The target is a DUF3509 domain-containing protein from Pseudomonadaceae.

Target sequence: MTLTPDDIARLFELYLPDHACGVTRQEDGAFTLQFTHRSRHDVLTVPGLAASQLASAGLIKRLSLGLAEEFAAAARSHLAFRLA

Starting nanobody, numbered sequentially along its chain: QWQLVESGGGLVQAGGSLRLSCTASGFIPILDIMGWYRQTAGNEREWVAFIHLTGTEFYADSVKGRFTISRDNAKNTVYLQMNSLKPEDTAVYYCAAEEYDDPDDLHWGQGTPVTVSS

Predicted complex (target, then binder):
């Protein structure tokens, strides 16, 4: 399956509907994901994802579900996405 | 358990249309992704299109504008409307689905052959 960066972003947004997703390629060929909460505007950045980690809808779904847990935890602690 | 059953393949002239159907049967889990792949002899299976449970559609660049995917969630059925067919669309078309709780385990149908003659 050959997913474009736009396809990848749209899949993340299916499972994380409260966030906009940006997908950019790093100089080393890995991908950086940037999630912006649609109403709060806080940002989470996930760098260093290999292309193989984003190669299928199933892999993207699994990662999205894990991120949903992290986003929920961050909201309970009132922390902005200062997460590096 | 459960299985995918395809239908609608056949022989058609270039410029023509076909509609493929695929129905899940048995003890069907929640299928959040249903879609189509195709395979020509000597090549790996090529992704064609898939549709999420919410109705969001995804297409390979080679079929955008010519193929339309849809699903009927009540019938656990996915459809592929193939228009403006070309000889290079000739392949065995495979239905595929992902379970909501098992994202790395694609279930496959047996395949339905499509031949587009010039």
């Amino acid at each position: 399956m050959t997913l474009t960066p736009d396809d990848i972003a749209r899949l993340f947004e299916l499972y994380l509907p409260d966030h906009a997703c940006g997908v950019t390629r790093q100089e080393d060929g890995a991908f950086t994901l940037q999630f912006t909460h649609r109403s709060r505007h806080d940002v989470l950045t996930v760098p260093g994802l290999a292309a193989s980690q984003l190669a299928s809808a199933g892999l993207i779904k699994r990662l999205s579900l894990g991120l949903a847990e992290e986003f929920a935890a961050a909201a309970r602690s009132h922390l902005a996405f200062r997460l590096a | 358990q459960w299985q995918l059953v395809e239908s609608g393949g056949g022989l058609v002239q270039a410029g023509g249309s076909l509609r493929l159907s695929c129905t899940a049967s048995g003890f069907i889990p929640i299928l959040d992704i249903m879609g189509w792949y195709r395979q020509t002899a000597g090549n790996e299976r090529e992704w064609v299109a898939f549709i999420h449970l919410t109705g969001t559609e995804f297409y390979a660049d080679s079929v955008k504008g010519r193929f339309t995917i849809s699903r009927d969630n009540a019938k656990n059925t996915v459809y592929l409307q193939m228009n403006s067919l070309k000889p290079e669309d000739t392949a065995v078309y495979y239905c595929a689905a992902e379970e909501y709780d098992d994202p790395d385990d694609l279930h496959w149908g047996q395949g339905t052959p499509v031949t587009v003659s010039s």

All structures and binding outcomes here are computed predictions, and none comes from an experiment.

What does I28V, in the nanobody's CDR1, do to the starting design?

Predicted binding is essentially unchanged. Neither Ile28 nor the smaller valine keeps a lasting contact with the target, which probably explains why the lost methyl group matters so little. The starting design remains the baseline.

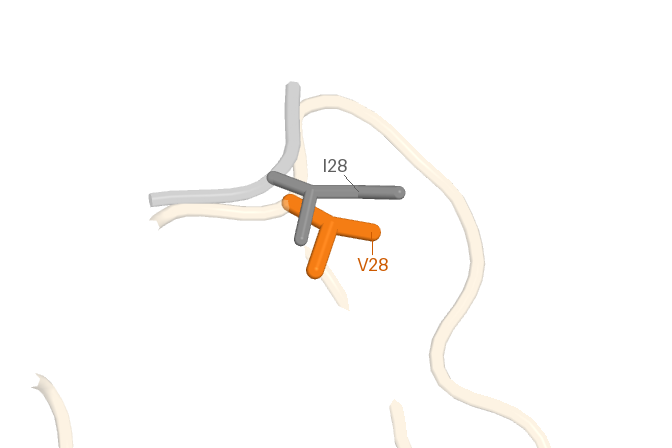
I28V, with no target residue near enough to draw; close-ups show the old side chain in gray, the new one in orange and target residues in blue. Only one of the repeated predictions is pictured each time, with dashes for its possible hydrogen bonds; the text follows the consensus of the predictions, so the two can differ.

How does H52Y/Y100I/D104W, spanning CDR2 and CDR3, compare with the baseline?

Predicted binding is greatly reduced. In the baseline, His52 rests against target Leu14 and Tyr15 and hydrogen-bonds to the latter, Tyr100 has a backbone hydrogen bond to target Lys61, and Asp104 forms a salt bridge with target Arg62. The mutant cannot be placed reliably on the target. Crowding at 52 or the lost charge at 104 could be responsible, but their effects cannot be separated.

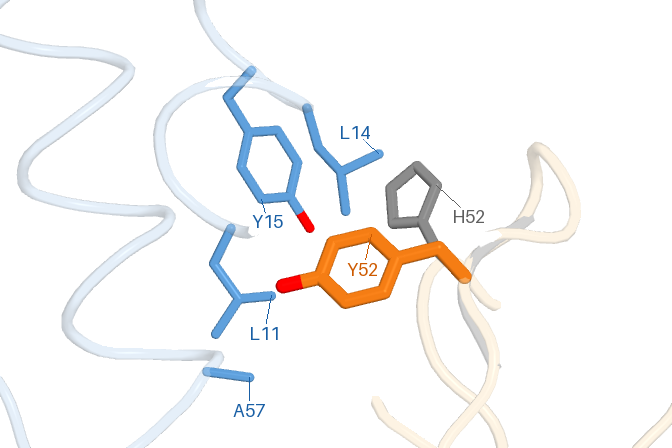
H52Y overlaid on the baseline's pose, with target Leu11, Leu14, Tyr15 and Ala57.

What happens when D32W puts a tryptophan in CDR1?

The predicted effect is strongly negative. Asp32 hydrogen-bonds to target Tyr15 and lies against target Lys61, pairing with its positive charge. Tryptophan is bulky and uncharged, so it probably cannot serve these partners, and no dependable binding arrangement emerges.

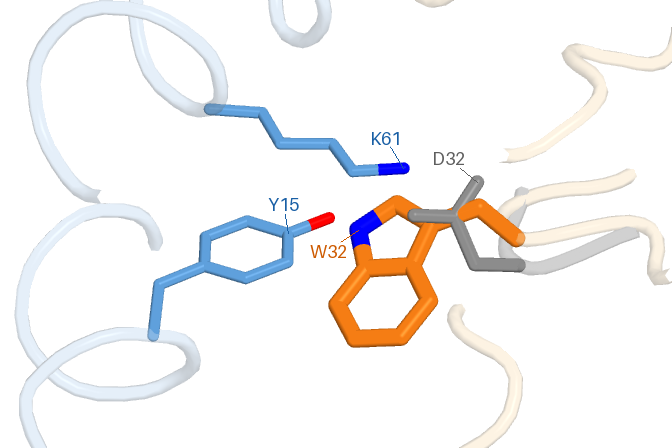
D32W overlaid on the baseline's pose, with target Tyr15 and Lys61.

What is the effect of F50I/F58N/D104R, in CDR2 and CDR3?

This mutant is predicted to weaken binding severely. Phe50 covers target Met1, Leu11 and Ala57, while Phe58 lies along a target helix at Asp7, Arg10, Leu11 and Leu14. Both rings are removed, and the acid paired with target Arg62 becomes a positive residue that could repel it. Any of these changes might explain why the modelled complex becomes uncertain.

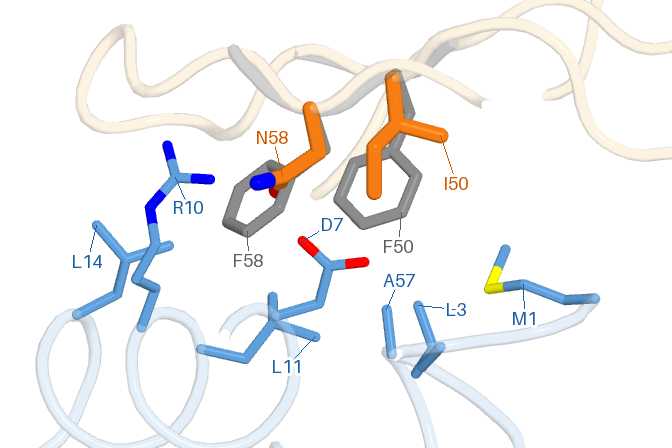
F50I/F58N overlaid on the baseline's pose, with target residues including Met1, Arg10, Leu11, Leu14 and Ala57.

How does the CDR2 mutation F58Y fare?

Predicted binding falls sharply. Tyrosine keeps the ring that lies against the target helix and adds only a hydroxyl, yet the mutant has no well-defined placement. The site beside target Leu11 and Leu14 may lack the room or the hydrogen-bonding partner that a hydroxyl needs.

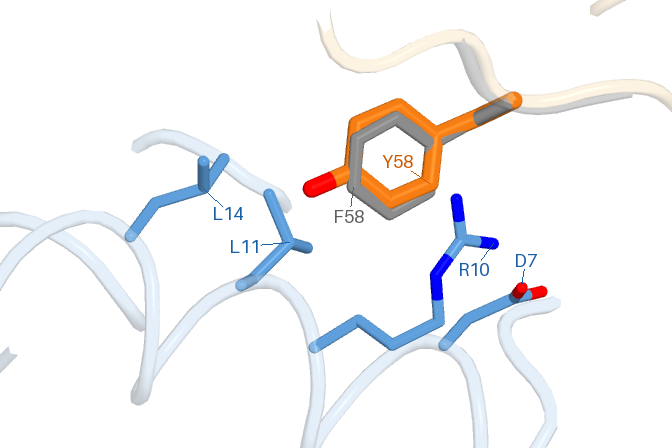
F58Y overlaid on the baseline's pose, with target Asp7, Arg10, Leu11 and Leu14.

What follows from Y100E in CDR3?

Predicted binding stays about level, and the baseline is kept. Glu100 makes the same backbone hydrogen bond to target Lys61 as Tyr100 does. The ring appears dispensable, but the new negative charge forms no salt bridge with the lysine.

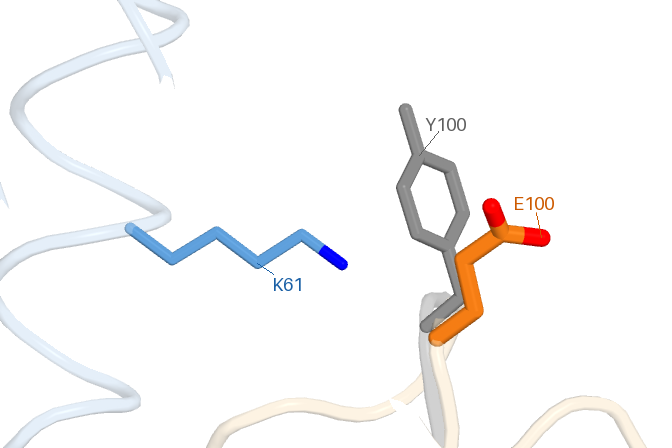
Y100E beside target Lys61.

What does F58M do in CDR2?

Its predicted effect is large and negative. Methionine is hydrophobic but flexible, and it lacks the flat face that Phe58 presents to the target helix. With no trustworthy model of the new contacts, the likely reading is that this site needs a particular shape as well as nonpolar character.

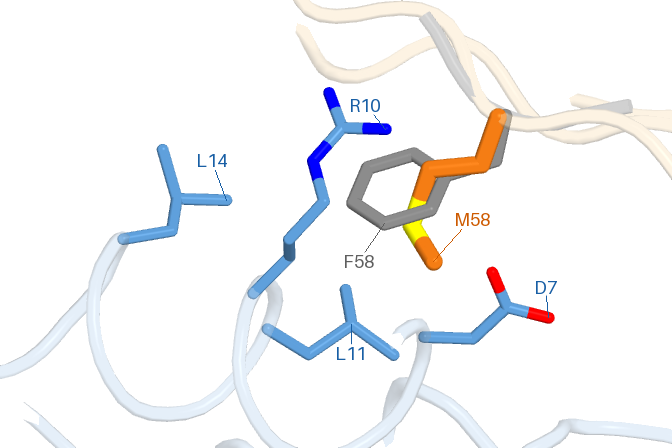
F58M with target Asp7, Arg10, Leu11 and Leu14.

How does the nanobody respond to T56V/E98Y/D105T, in CDR2 and CDR3?

Predicted binding is improved, and this mutant becomes the baseline. Val56 keeps threonine's contact with target Leu14 but offers a wholly nonpolar surface. Glu98 only grazes target Gly58, whereas Tyr98 settles against it, plausibly because glycine leaves an open patch of helix for a ring. Position 105 has no persistent target contact before or after. Elsewhere, Phe50 gains packing with target Leu3, and Pro103 with target Arg62. No single mutation can be given the credit.

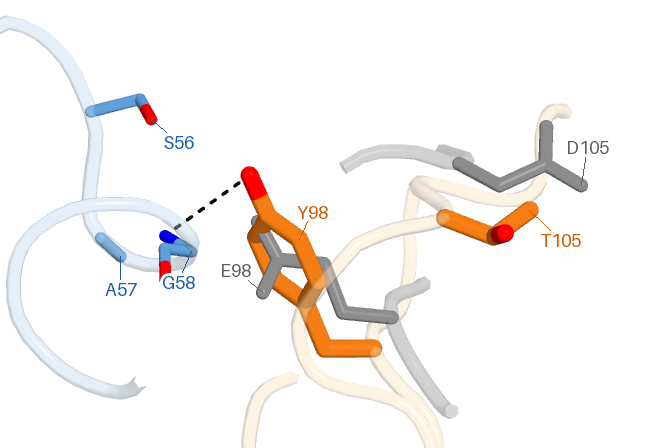
E98Y/D105T with target Ser56, Ala57 and Gly58.

What does Y100D, in CDR3, do to this baseline?

It is predicted to strengthen binding and is carried forward. Asp100 retains the backbone hydrogen bond to target Lys61 and adds a salt bridge to it. Glutamate makes no such bridge in the starting design, so the shorter aspartate may position its charge better. Packing also shifts: Asp32 and His52 gain contact with target Tyr15, while Phe50 loses it with target Leu3 and Leu11.

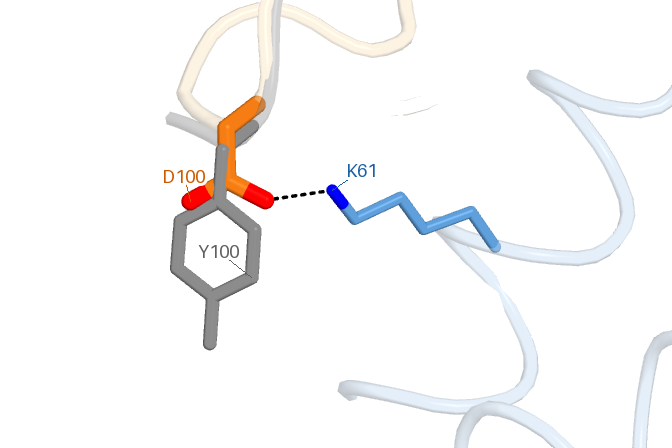
Y100D beside target Lys61.

What comes of H52G/T54S/Y59F, all within CDR2?

Predicted binding is much reduced. Glycine removes the His52 ring that covers target Leu14 and Tyr15, and the mutant's position on the target becomes unclear. Thr54 and Tyr59 only brush target Leu14 and Asp7, respectively, so the missing histidine is the leading suspect, though it is not tested alone.

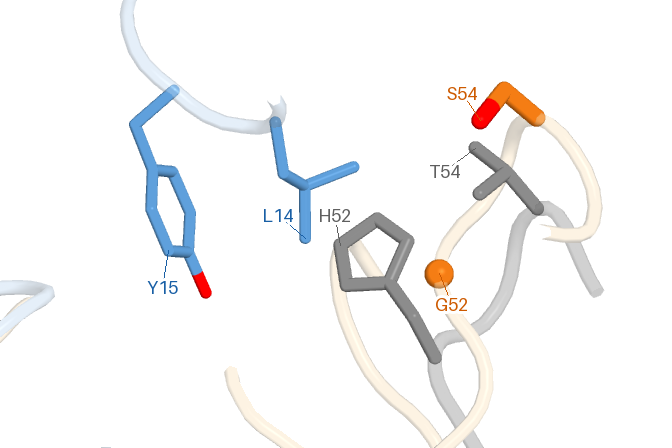
H52G/T54S with target Leu14 and Tyr15.

What happens when F58P places a proline in CDR2?

The mutation is predicted to weaken binding greatly. Proline cannot reproduce the broad contact of Phe58 with the target helix, and it may also distort the nanobody's backbone. As with tyrosine and methionine here, no reliable complex results.

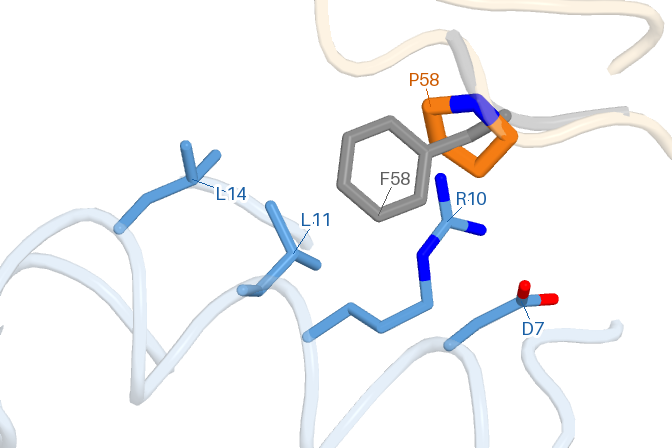
F58P overlaid on the baseline's pose, with target Asp7, Arg10, Leu11 and Leu14.

How does the CDR3 mutation P103N turn out?

The predicted effect is heavily negative. Pro103 nestles against target Gly58, Lys61 and Arg62, whereas Asn103 merely skims Gly58 and Arg62. Although Tyr98 gains contact with target Ala57, Asp100 loses its salt bridge, Asp32 its packing with target Tyr15, and Phe50 its packing with target Met1. Proline may both supply a contact surface and hold the loop in a useful shape.

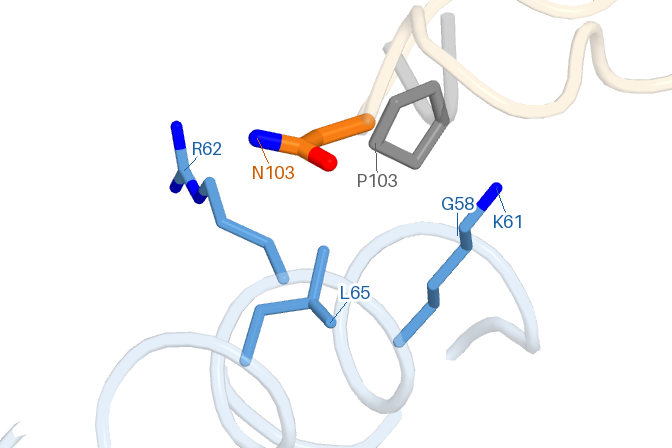
P103N with target Gly58, Lys61, Arg62 and Leu65.

What is the result of D100A in the same loop?

Predicted binding is reduced. Ala100 preserves the backbone hydrogen bond to target Lys61 but cannot form the salt bridge, and His52 loses its packing with target Tyr15. New contacts, including hydrogen bonds from Tyr98 to the backbone of target Gly58 and between Glu99 and target Lys61, do not compensate. This supports the idea that a well-placed charge is what aspartate contributes.

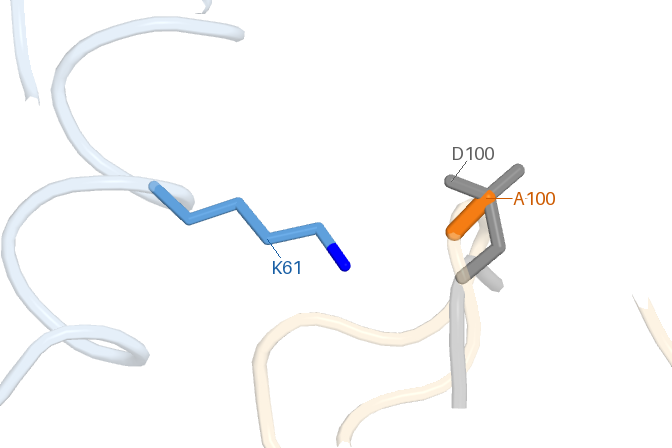
D100A beside target Lys61.

How does D32I/V56I/Y98W, with a mutation in each CDR, compare?

Predicted binding drops steeply. Isoleucine cannot make the polar bonds of Asp32 with target Tyr15 and Lys61, while the other mutations enlarge the side chains facing target Leu14 and Gly58. The new contacts are too uncertain to read. The D32W result makes loss of the aspartate a plausible cause, but added bulk at 56 or 98 may contribute.

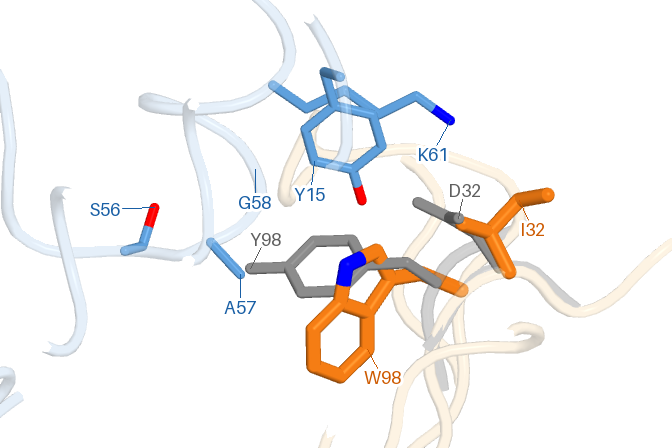
D32I/Y98W overlaid on the baseline's pose, with target Tyr15, Ser56, Ala57, Gly58 and Lys61.

What does D32Y do in CDR1?

The predicted effect is strongly negative. Tyrosine can form hydrogen bonds, but it is much larger than aspartate and has no charge to offer target Lys61. The mutant finds no convincing placement, which suggests again that the site by target Tyr15 and Lys61 suits a compact acid.

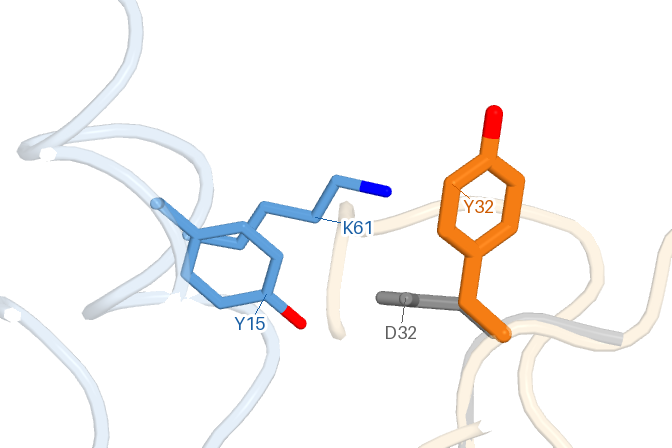
D32Y overlaid on the baseline's pose, with target Tyr15 and Lys61.

What happens with I28V/I33M/E99N, in CDR1 and CDR3?

Together these mutations are predicted to weaken binding severely. In the baseline, Ile28 and Glu99 have no stable target contact, and Ile33 only lightly meets target Leu11, Tyr15 and Ala57. The mutant nevertheless cannot be positioned with confidence, a result the contacts do not explain.

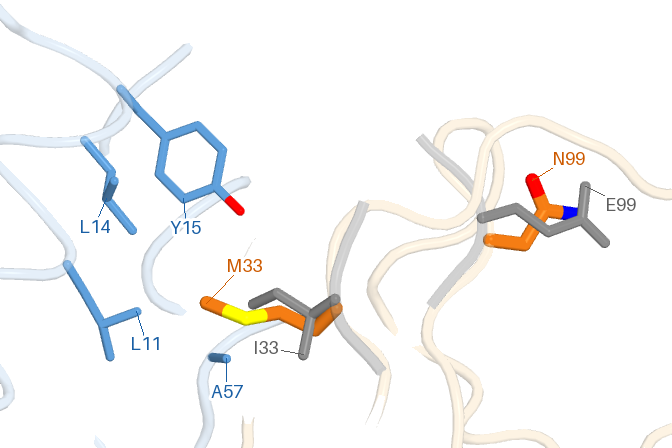
I33M/E99N with target Leu11, Leu14, Tyr15 and Ala57.

How does I28V/Y98L/D100E, in the same two loops, fare?

Predicted binding is greatly reduced. Leu98 lies against target Ala57 instead of Gly58, and Glu100 keeps the backbone hydrogen bond to target Lys61 without the salt bridge. Val28 still makes no lasting contact. Among other shifts, Phe50 trades target Met1 for Leu3 and Leu11. Either CDR3 mutation could contribute, and glutamate again fails to reproduce aspartate's charge pairing.

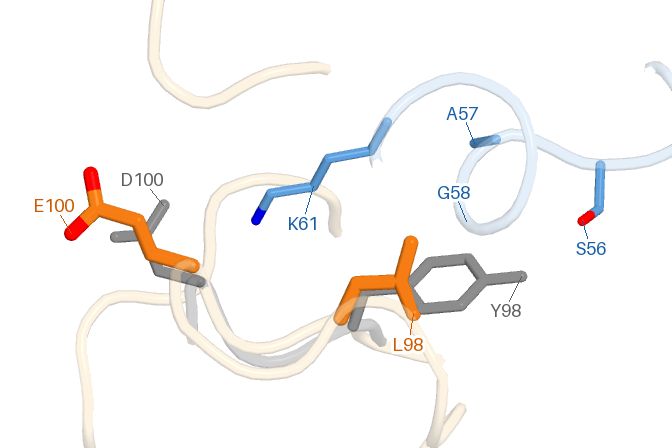
Y98L/D100E with target Ser56, Ala57, Gly58 and Lys61.

What does the CDR1 mutation I33M do alone?

The predicted effect is positive, and Met33 joins the baseline. Like isoleucine, it makes only glancing contact with target Leu11, Tyr15 and Ala57, but it also reaches Leu14. A longer, flexible chain may fit this hydrophobic patch better, although such light contacts are thin evidence. The outcome of I28V/I33M/E99N now points toward E99N or an interaction among those mutations.

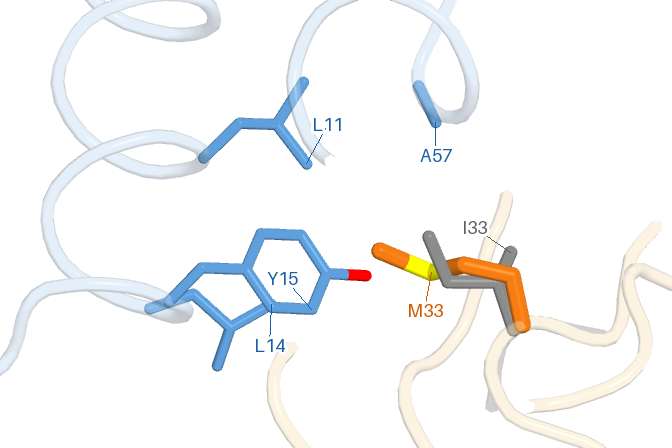
I33M with target Leu11, Leu14, Tyr15 and Ala57.

What is the effect of T54S in CDR2?

Predicted binding is about the same, so the baseline keeps Thr54. Threonine and serine both just brush target Leu14, suggesting that the methyl group contributes little. Phe58 picks up contact with target Asp7 without evident benefit.

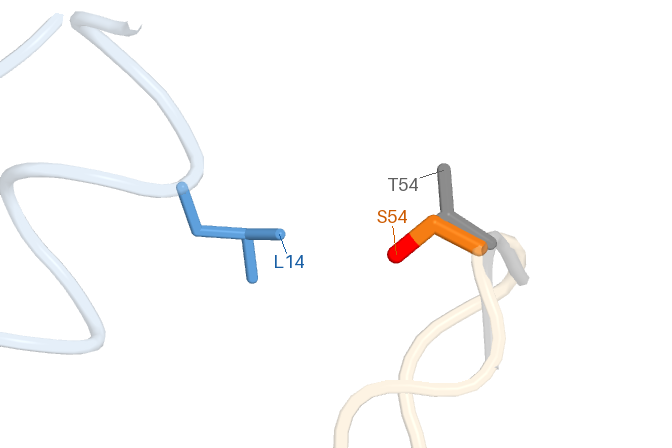
T54S beside target Leu14.

The best design overall carries I33M/T56V/E98Y/Y100D/D105T. Its predicted binding is greatly improved over the start, and its interface is modelled with confidence.

Final sequence: QWQLVESGGGLVQAGGSLRLSCTASGFIPILDMMGWYRQTAGNEREWVAFIHLTGVEFYADSVKGRFTISRDNAKNTVYLQMNSLKPEDTAVYYCAAYEDDDPDTLHWGQGTPVTVSS

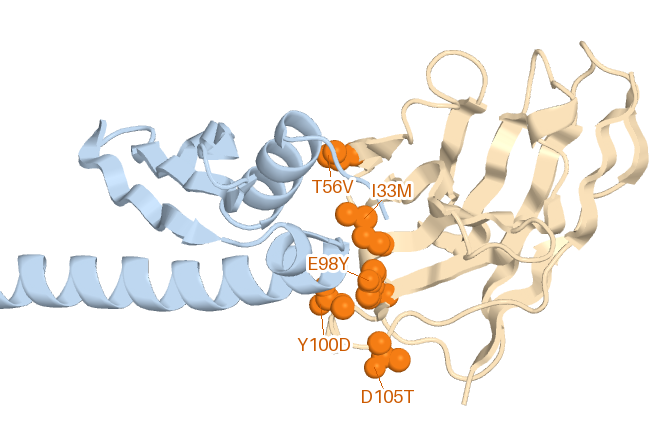
The whole final complex, with the target in pale blue, the nanobody in pale orange and side chains that differ from the start as orange spheres.

The predictions favor a binder that covers the target's N-terminal region with aromatic and nonpolar side chains. Framework Trp47 meets target Met1 and Leu3, Phe50 meets target Met1 and Ala57, and His52, Val56 and Phe58 gather around target Leu14, with Met33 lightly alongside. Glu57 adds a backbone hydrogen bond to target Arg10. Position 58 appears to need phenylalanine's plain, flat ring.

On the target helix bearing Gly58, Lys61 and Arg62, the predictions favor short acids and close-fitting rings. Asp32 and Asp100 pair with target Lys61, Asp32 also hydrogen-bonds to target Tyr15, and Asp104 pairs with target Arg62. Pro103 and Tyr98 cover target Gly58, although the support for Tyr98, like that for Val56, comes only from combined mutations.

For predicted binding, the changes to avoid are large uncharged residues at 32, tyrosine, methionine or proline at 58, asparagine at 103, and giving up aspartate at 100. Replacing Phe50, His52, Glu99 or Asp104 also looks risky, though none is tested alone. Conservative changes at 28 and 54 make little predicted difference by themselves.